# Antibody Fv design review: a rubrerythrin diiron-binding domain-containing protein

The target is a rubrerythrin diiron-binding domain-containing protein from Aerophobetes bacterium.

Target sequence: MTEKEKLLLALKSALDLEEDFIVKLVPIYQSLVRFSELSEKEKKYVENILSIMESDSVEHKRIVESLIKKIKMEEKDGYQEDAL

Starting Fv, with heavy (H:) and light (L:) chains each numbered sequentially: VH: QVQLQQSDAELVKPGASVKISCKASGYDFNGLIMHWVKQKPEQGLEWIGYIFDDIDRIKYNEKFKGKATLTADKSSSTAYMQLNSLTSEDSAVYFCKMHGSPYWGQGTTLTVSS VL: DIVMTQSQKFMSTSLGNRVSVTCKASQNVGYSVAWFQQKPGQSPKTLIYSASNRASGVPDRFTGSGSGTDFTLTINNVQSEDLAEYFCQQYYSYPFTFGGGTKLEIK

Folding the sequences together gives this model.
């Protein structure tokens, strides 16, 4: 496996983690908070944190997608020559 | 009852700075996420950023980086937005808004005039 | 930036009617959409968050629906105090962005 192929595989894994958080984990944690014994104030606090974490994960996905696109547009094997 | 009270309207010269305050009352200020929004009649609403002081998190719309600086003072339950290097394009009504709540501040009108 | 499009800039209706305000996102935003009401001469007020959840103190005649790219605010039994401009906002992806607004007029 080339260095370029190793990097692309790692970036794809990072995308999958961010996607799983957004699509799978956020709804699970929202449900856990909803049915918890937390006070309404505490539920609001956690819901606000989850909202911010979700938006941050969306940003992380955009960054990783941009990196993958840039690496794939390069003709040479060797990501250091073309890395930002 | 929850209330967001903003500082009074400002008339300032180009190149100046202004600091708009937003005092929250009737709400627990721990865990407060305060958003700031710009409104111009022709351009609608623009999100400036938010401050979540509990975790030292400040997020800016890239358009407003360098223009706006967000701070908070928990002891006075007040959030602040400073606008620097003012031009006529900064003339607008500015709102604070609490994340996850129906309440907005009453707005602060900024007029930048030579 | 995600563009939020409210295709109807103006809507006119009568008291007691049902009206639907639409909002389309340029990309999938999941459920991360809020709706705001701004009455003439006043600051905005949050009506709906997470596409369908009413904010505290909002009458149940206001309902939100949709996900992904297509969102609707429905006002049942329109009252005279509902004369306002209505904005959608996405808070899925930075920067958070607003729709251009829909002005509701009461005949």
């Amino acid at each position: 496996m080339t260095e370029k192929e190793k990097l692309l595989l790692a970036l794809k894994s990072a995308l999958d983690l961010e996607e799983d958080f957004i699509v799978k984990l956020v709804p699970i944690y929202q449900s856990l908070v909803r049915f918890s014994e937390l006070s309404e104030k505490e539920k609001k606090y956690v819901e606000n944190i989850l909202s911010i974490m979700e938006s941050d994960s969306v940003e992380h996905k955009r960054i990783v997608e941009s990196l993958i696109k840039k690496i794939k547009m390069e003709e040479k094997d060797g990501y250091q020559e073309d890395a930002l | 009852q929850v209330q967001l009270q903003q500082s009074d309207a400002e008339l300032v010269k180009p190149g100046a700075s202004v600091k708009i305050s937003c005092k929250a009352s009737g709400y627990d200020f721990n865990g407060l996420i305060m958003h700031w929004v710009k409104q111009k009649p022709e351009q609608g609403l623009e999100w400036i950023g938010y401050i979540f002081d509990d975790i030292d998190r400040i997020k800016y719309n890239e358009k407003f980086k360098g223009k706006a600086t967000l701070t908070a003072d928990k002891s006075s339950s007040t959030a602040y937005m400073q606008l620097n290097s003012l031009t006529s394009e900064d003339s607008a009504v500015y709102f604070c808004k609490m994340h996850g709540s129906p309440y907005w501040g009453q707005g602060t009108t900024l007029t930048v005039s030579s | 930036d995600i563009v939020m499009t409210q295709s109807q800039k103006f809507m006119s209706t009568s008291l007691g009617n049902r009206v639907s305000v639409t909002c389309k996102a340029s990309q999938n935003v999941g459920y991360s959409v809020a709706w705001f009401q701004q009455k003439p001469g006043q600051s905005p007020k949050t009506l709906i968050y997470s596409a369908s959840n009413r904010a505290s103190g909002v009458p149940d005649r206001f309902t939100g629906s949709g996900s992904g790219t297509d969102f609707t605010l429905t006002i049942n039994n329109v009252q005279s105090e509902d004369l306002a401009e209505y904005f959608c906002q996405q808070y899925y992806s930075y920067p958070f962005t607003f729709g251009g607004g829909t002005k509701l007029e009461i005949k």

All structures and binding effects described here were predicted by computation, not measured in a laboratory.

## 1. H:G31Y and H:R57Y

H:Gly31 in CDR-H1 grazed target Tyr45 and Asn48, while H:Arg57 in CDR-H2 formed a salt bridge with target Asp56. With tyrosine at both positions, the predicted complex appeared far less stable than the starting one. No reliable pose emerged. Removing the positive charge opposite Asp56 was a plausible cause, though the two mutations were not separated.

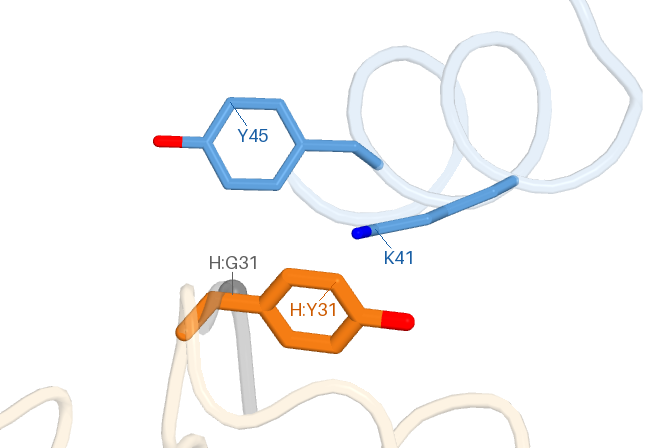
H:G31Y overlaid on the starting pose near Lys41 and Tyr45, with the old side chain gray, the new one orange and target residues blue. These views use one predicted model apiece and draw its polar contacts as dashes; the discussion ignores those that don't recur across predictions.

## 2. H:G31K, H:I33F and L:F96Y

Alongside the change at H:Gly31, this mutant replaced H:Ile33, which lay against target Asn48 and Ile52, and L:Phe96 in CDR-L3, which rested on Ser55. The mutations weakened predicted binding.

H:Lys31 found no lasting partner, H:Phe33 kept the old contacts, and L:Tyr96 added a hydrogen bond to Ser55. Although L:Tyr92 gained contacts, hydrogen bonds from H:Asp54 to Tyr45 and H:His99 to Ser51 disappeared. The larger side chains may have shifted the fit.

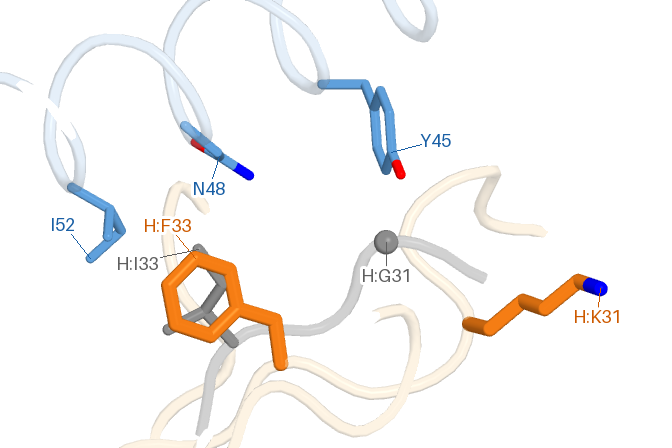
H:I33F and H:G31K with target Tyr45, Asn48 and Ile52.

## 3. H:G31Y and L:Y91L

Tyrosine again replaced the barely engaged H:Gly31, this time with leucine for L:Tyr91, which made a backbone hydrogen bond to target Ser55. Predicted affinity improved, and this became the best design so far.

H:Tyr31 leaned on Tyr45 and hydrogen-bonded to Asn48, L:Leu91 kept the Ser55 bond, and H:Asp28 gained a backbone hydrogen bond to Lys41. The added contacts may have helped, though neither mutation was isolated. Tolerance of H:Tyr31 here cast suspicion on H:R57Y in the first mutant.

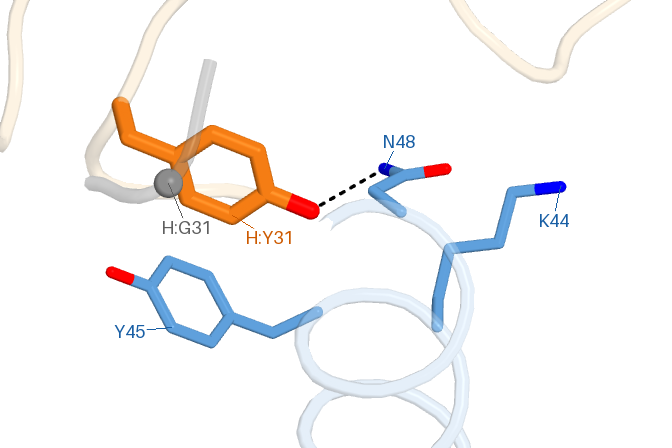
H:G31Y with target Lys44, Tyr45 and Asn48.

## 4. H:N30D and H:G100L

H:Asn30 had no persistent target contact, and H:Gly100 in CDR-H3 made a backbone hydrogen bond to target Lys44. When both mutations went in, predicted affinity rose, and both were carried forward.

H:Asp30 just reached Lys41, and H:Leu100 preserved the Lys44 bond. H:His99 settled against Ser51, and L:Ser32 and L:Tyr92 engaged Glu54, although L:Tyr94 no longer lay against Asp56. An acid near Lys41 or a less flexible CDR-H3 could have accounted for the gain.

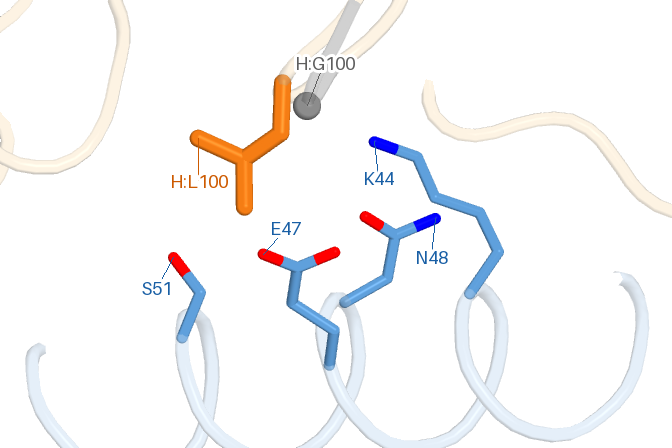
H:G100L with target Lys44, Glu47, Asn48 and Ser51.

## 5. H:Y50V, H:F52V and H:R57F

In CDR-H2, H:Tyr50 covered target Ile52, H:Phe52 covered Tyr45 and Ile49, and H:Arg57 paired with Asp56. Given these three mutations, the binder was expected to bind far worse than the best design so far.

It had no dependable pose. The valines were probably too short to cover this hydrophobic patch, and phenylalanine could not supply the salt bridge.

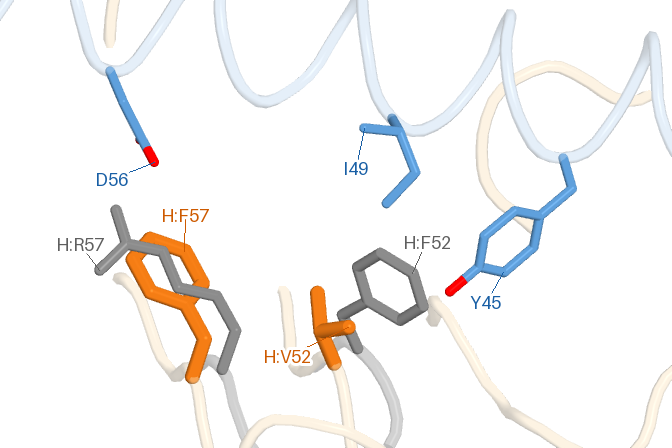
H:R57F and H:F52V overlaid on the earlier design's pose, with target Tyr45, Ile49 and Asp56.

## 6. H:Y31F, H:K59R and L:Y49M

H:Tyr31 engaged target Tyr45 and Asn48, H:Lys59 formed a salt bridge with Glu59, and framework residue L:Tyr49 touched Glu47. Carrying these mutations, the modelled complex appeared less stable than the best design so far.

H:Phe31 lay against Lys44, Tyr45 and Asn48 without a hydrogen bond. H:Arg59 only brushed Asp56 and Glu59, and L:Met49 lost contact. Hydrogen bonds to Lys44, Glu54 and Ser55 also vanished, so the cost probably came from several polar losses.

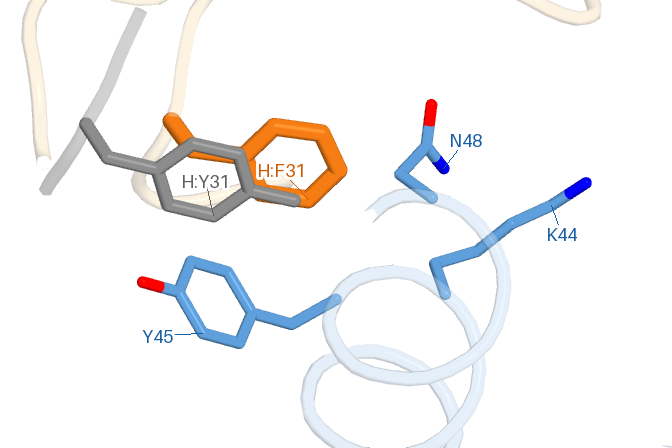
H:Y31F with target Lys44, Tyr45 and Asn48.

## 7. H:R57K, L:G30L and L:L91Y

H:Arg57 paired with target Asp56, L:Gly30 in CDR-L1 had no stable contact, and L:Leu91 bonded to Ser55 through the backbone. The mutations strengthened predicted binding, making this the best design so far.

H:Lys57 kept the salt bridge and also lay against Ile52, a setting that plausibly suited its charged tip and hydrocarbon stem. L:Leu30 skimmed Ile22 and Glu54, and the restored L:Tyr91 kept the Ser55 bond. H:Tyr31 traded its Asn48 hydrogen bond for contact with Lys41, and L:Tyr94 again rested on Asp56. No single mutation could be credited.

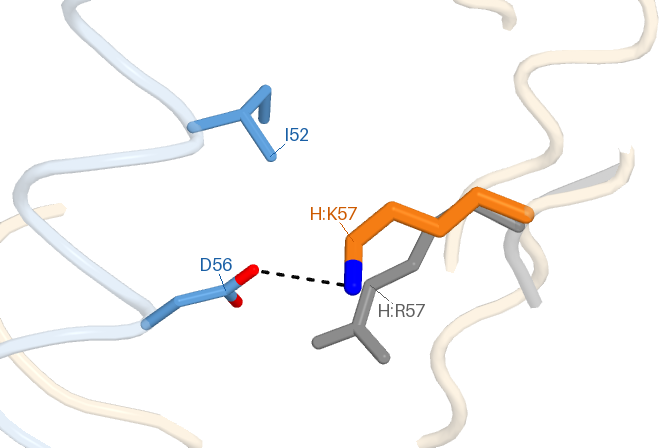
H:R57K with target Ile52 and Asp56.

## 8. H:F52Y, L:Y92R and L:Y94W

H:Phe52 sat on target Tyr45 and Ile49, and L:Tyr92 on Ile22 and Val58. L:Tyr94 spanned Ser55, Asp56 and Glu59, with a hydrogen bond to Asp56 and a backbone one to Arg62. Predicted affinity worsened sharply with these mutations.

The mutant could not be placed reliably. It put polar groups at two largely hydrophobic sites and removed a hydroxyl suited to Asp56, any of which might have mattered.

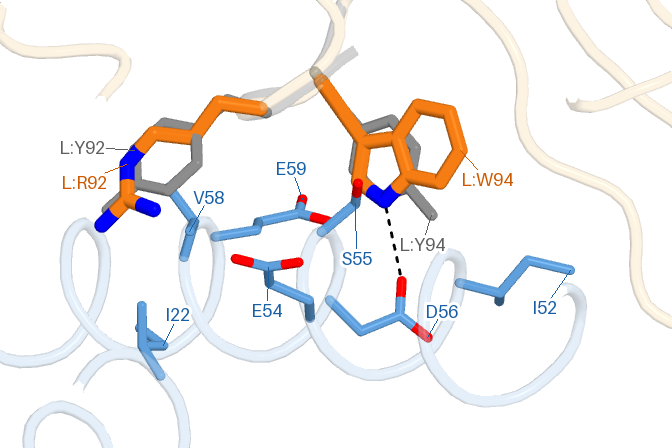
L:Y94W and L:Y92R with target Ile22, Ile52, Glu54, Ser55, Asp56, Val58 and Glu59.

## 9. H:I33V and H:S101T

H:Ile33 contacted target Asn48 and Ile52, while H:Ser101 scarcely reached Lys44. With both mutations in place, predicted affinity held roughly level, and neither was kept.

H:Val33 maintained both contacts, suggesting that isoleucine's extra carbon was dispensable, and H:Thr101 had no steady partner. New contacts with Tyr45, Glu47 and Asn48 appeared elsewhere, while H:Asp28 stopped resting against Lys41.

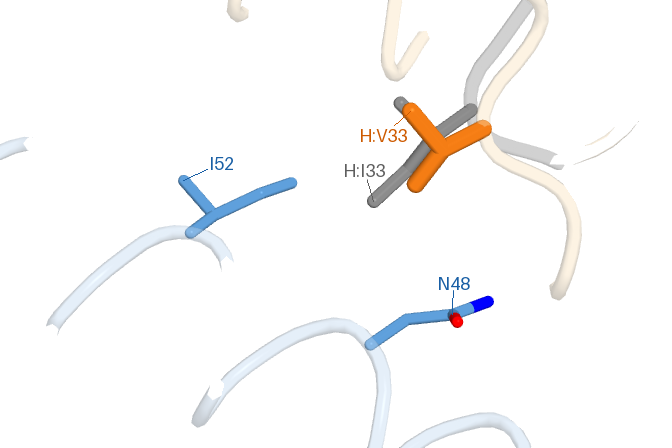
H:I33V with target Asn48 and Ile52.

## 10. H:I33W and H:D54W

This mutant placed tryptophans at H:Ile33, against target Asn48 and Ile52, and at H:Asp54, which hydrogen-bonded to Tyr45. It was predicted to bind far worse than the best design so far.

No credible pose was found. Two bulky rings may have crowded the target's helical face, and the carboxylate that partnered Tyr45 was gone.

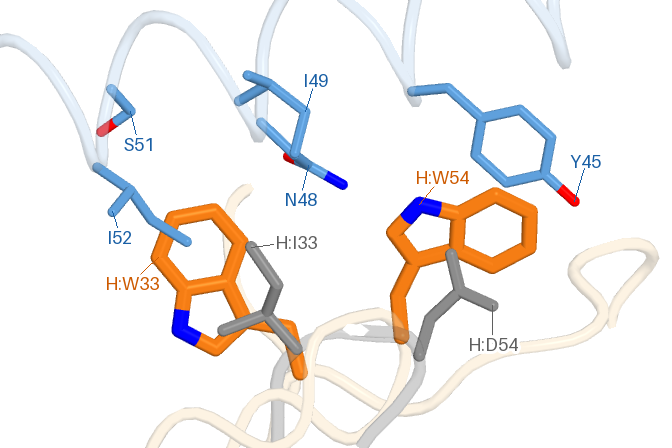
H:I33W and H:D54W with target Tyr45, Asn48, Ile49, Ser51 and Ile52.

## 11. H:Y31F and L:Y92D

H:Tyr31 rested on target Lys41 and Tyr45, and L:Tyr92 on Ile22 and Val58. Carrying both mutations, the computed complex appeared much less stable than the best design so far.

L:Asp92 brought a negative charge close to Glu54, probably replacing hydrophobic contact with repulsion. The heavy chain also loosened: H:Phe31 disengaged, H:Asp28 lost Lys41 and its salt bridge, and H:Phe52 left Tyr45.

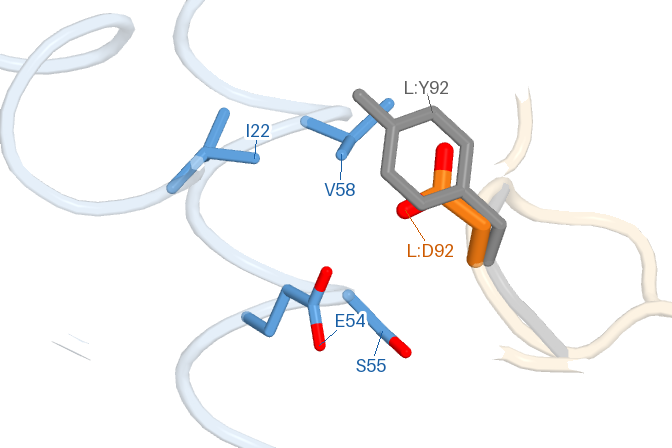
L:Y92D with target Ile22, Glu54, Ser55 and Val58.

## 12. H:F52Y and L:Y92G

H:Phe52 covered target Tyr45 and Ile49, while L:Tyr92 covered Ile22 and Val58. Replacing them greatly weakened predicted binding.

H:Tyr52 barely met its former partners, L:Gly92 only grazed Ser55 and Val58, and H:Asp54 lost its hydrogen bond to Tyr45. The added hydroxyl may have fitted poorly, while glycine offered no side chain to bury against Ile22.

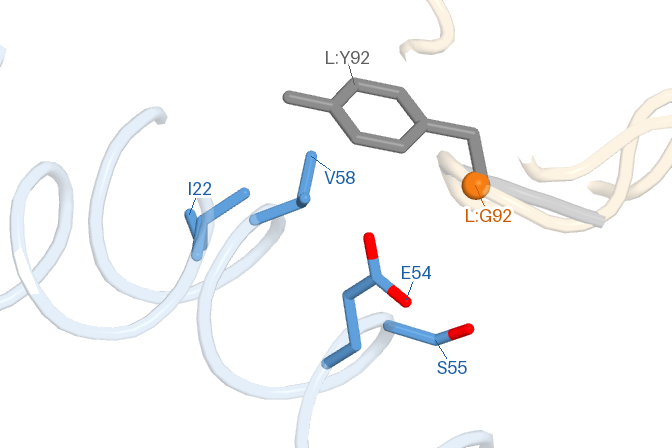
L:Y92G with target Ile22, Glu54, Ser55 and Val58.

## 13. H:F52L and L:F96I

Aliphatic side chains replaced H:Phe52, on target Tyr45 and Ile49, and L:Phe96, on Ser55. Predicted affinity worsened substantially.

The pose became too uncertain to read. Both replacements were hydrophobic, which suggested that ring shape or size mattered at one or both positions.

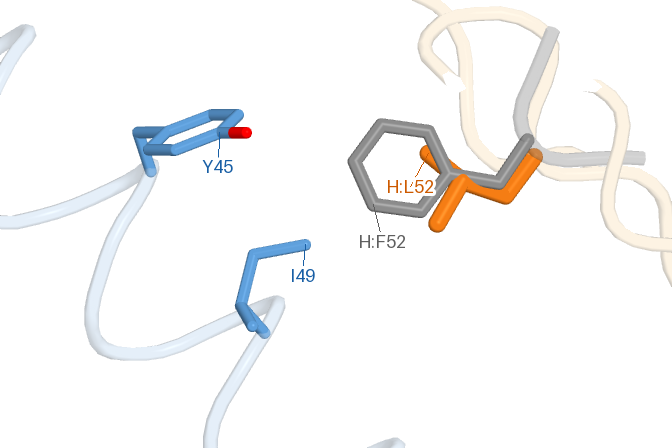
H:F52L with target Tyr45 and Ile49.

## 14. H:Y27F and H:H99Y

H:Tyr27 lightly touched target Lys44. H:His99 lay against Asn48 and Ser51 and hydrogen-bonded to the latter. When these mutations were introduced, predicted affinity fell steeply.

H:Phe27 made no lasting contact. H:Tyr99 kept both neighbors but not the hydrogen bond, and H:Leu100 lost its backbone bond to Lys44. The longer side chain may have displaced CDR-H3, though H:Y27F could have contributed.

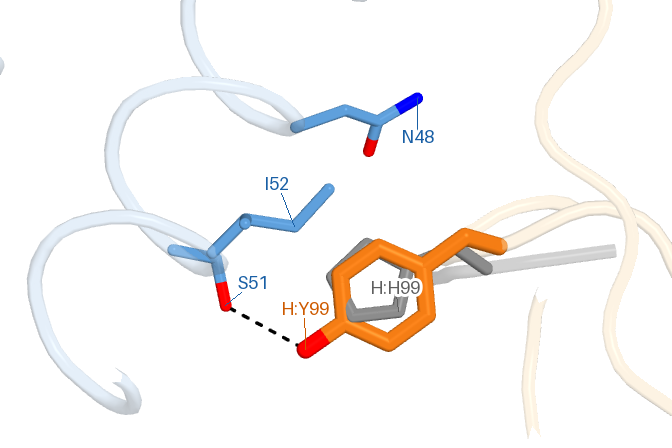
H:H99Y with target Asn48, Ser51 and Ile52.

## 15. H:Y31G and L:L30G

Two starting glycines returned, replacing H:Tyr31, against target Lys41 and Tyr45, and L:Leu30, at the edge of Ile22 and Glu54. This mutant was expected to bind about as well as the best design so far, which was retained.

H:Gly31 only brushed Tyr45 and Asn48, and L:Gly30 had no steady contact. Neither larger side chain seemed essential in this background, despite arriving in an improved mutant.

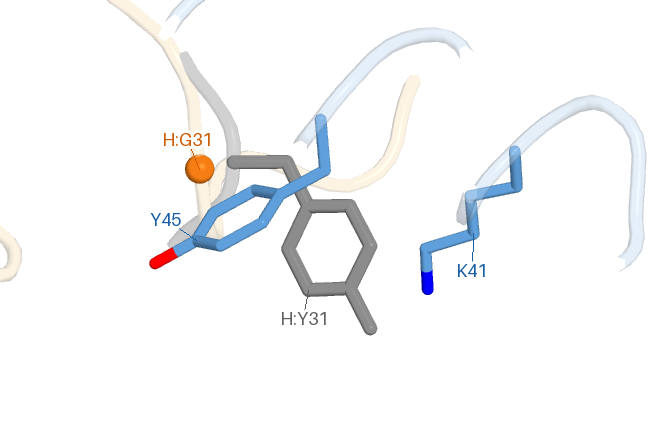
H:Y31G with target Lys41 and Tyr45.

## 16. H:I33N, L:Y91T and L:S93D

H:Ile33 touched target Asn48 and Ile52, L:Tyr91 made its backbone bond to Ser55, and L:Ser93 hydrogen-bonded to Arg62. Carrying these mutations, the modelled complex appeared about as stable as the best design so far, and they were not adopted.

H:Asn33 hydrogen-bonded to Asn48, which also gained contacts from H:Tyr31 and H:Phe52. L:Asp93 met Val58 and formed a salt bridge with Arg62. These gains may have been offset as L:Thr91 barely reached Ser55 and packing against Ile52, Lys41 and Asp56 diminished.

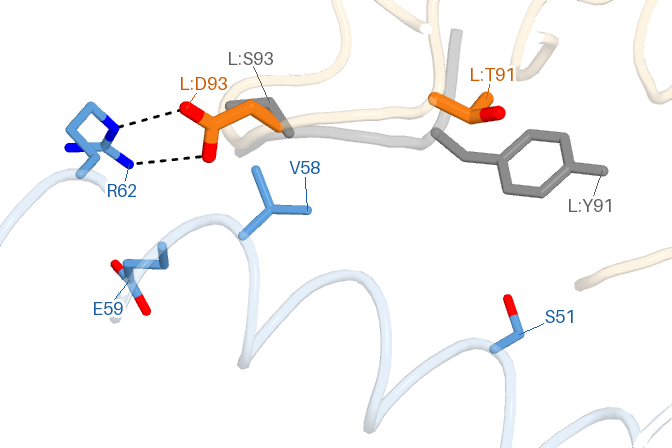
L:S93D and L:Y91T with target Ser51, Val58, Glu59 and Arg62.

## The final design and what the target favors

Mutant 7 was the best overall, differing from the start by H:N30D, H:G31Y, H:R57K, H:G100L and L:G30L. It was predicted to bind far better than the starting Fv, with moderate confidence in its interface.

Final sequence: VH: QVQLQQSDAELVKPGASVKISCKASGYDFDYLIMHWVKQKPEQGLEWIGYIFDDIDKIKYNEKFKGKATLTADKSSSTAYMQLNSLTSEDSAVYFCKMHLSPYWGQGTTLTVSS VL: DIVMTQSQKFMSTSLGNRVSVTCKASQNVLYSVAWFQQKPGQSPKTLIYSASNRASGVPDRFTGSGSGTDFTLTINNVQSEDLAEYFCQQYYSYPFTFGGGTKLEIK

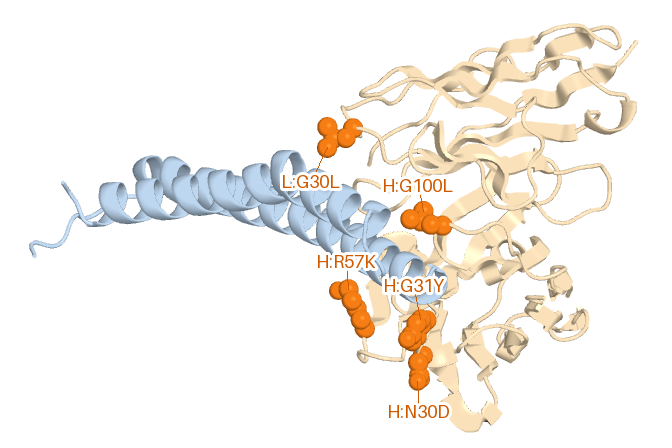
The final complex, with the target pale blue, the binder pale orange and side chains that differ from the start as orange spheres.

Because mutations always came in groups, individual preferences remained inferences. The predictions favored aromatic cover on the target's hydrophobic patches: H:Tyr50 on Ile52, H:Phe52 on Tyr45 and Ile49, and L:Tyr92 on Ile22 and Val58, with L:Tyr94 and L:Phe96 around Ser55. Every mutant that changed one of these fared worse.

They also favored complementary charges, with H:Lys57 at Asp56, H:Lys59 at Glu59, and H:Asp28 and possibly H:Asp30 near Lys41. The best design kept hydrogen bonds from H:Asp54 to Tyr45, H:His99 to Ser51 and L:Tyr94 to Asp56, plus backbone bonds at H:Leu100 and L:Tyr91. There was latitude for isoleucine, valine or asparagine at H:33, glycine or tyrosine at H:31, and serine or aspartate at L:93, facing Arg62.

The predictions argued against aromatic residues at H:33 or H:57, tyrosine at H:99, an acid at L:92 beside target Glu54, and even conservative substitutes for H:Phe52.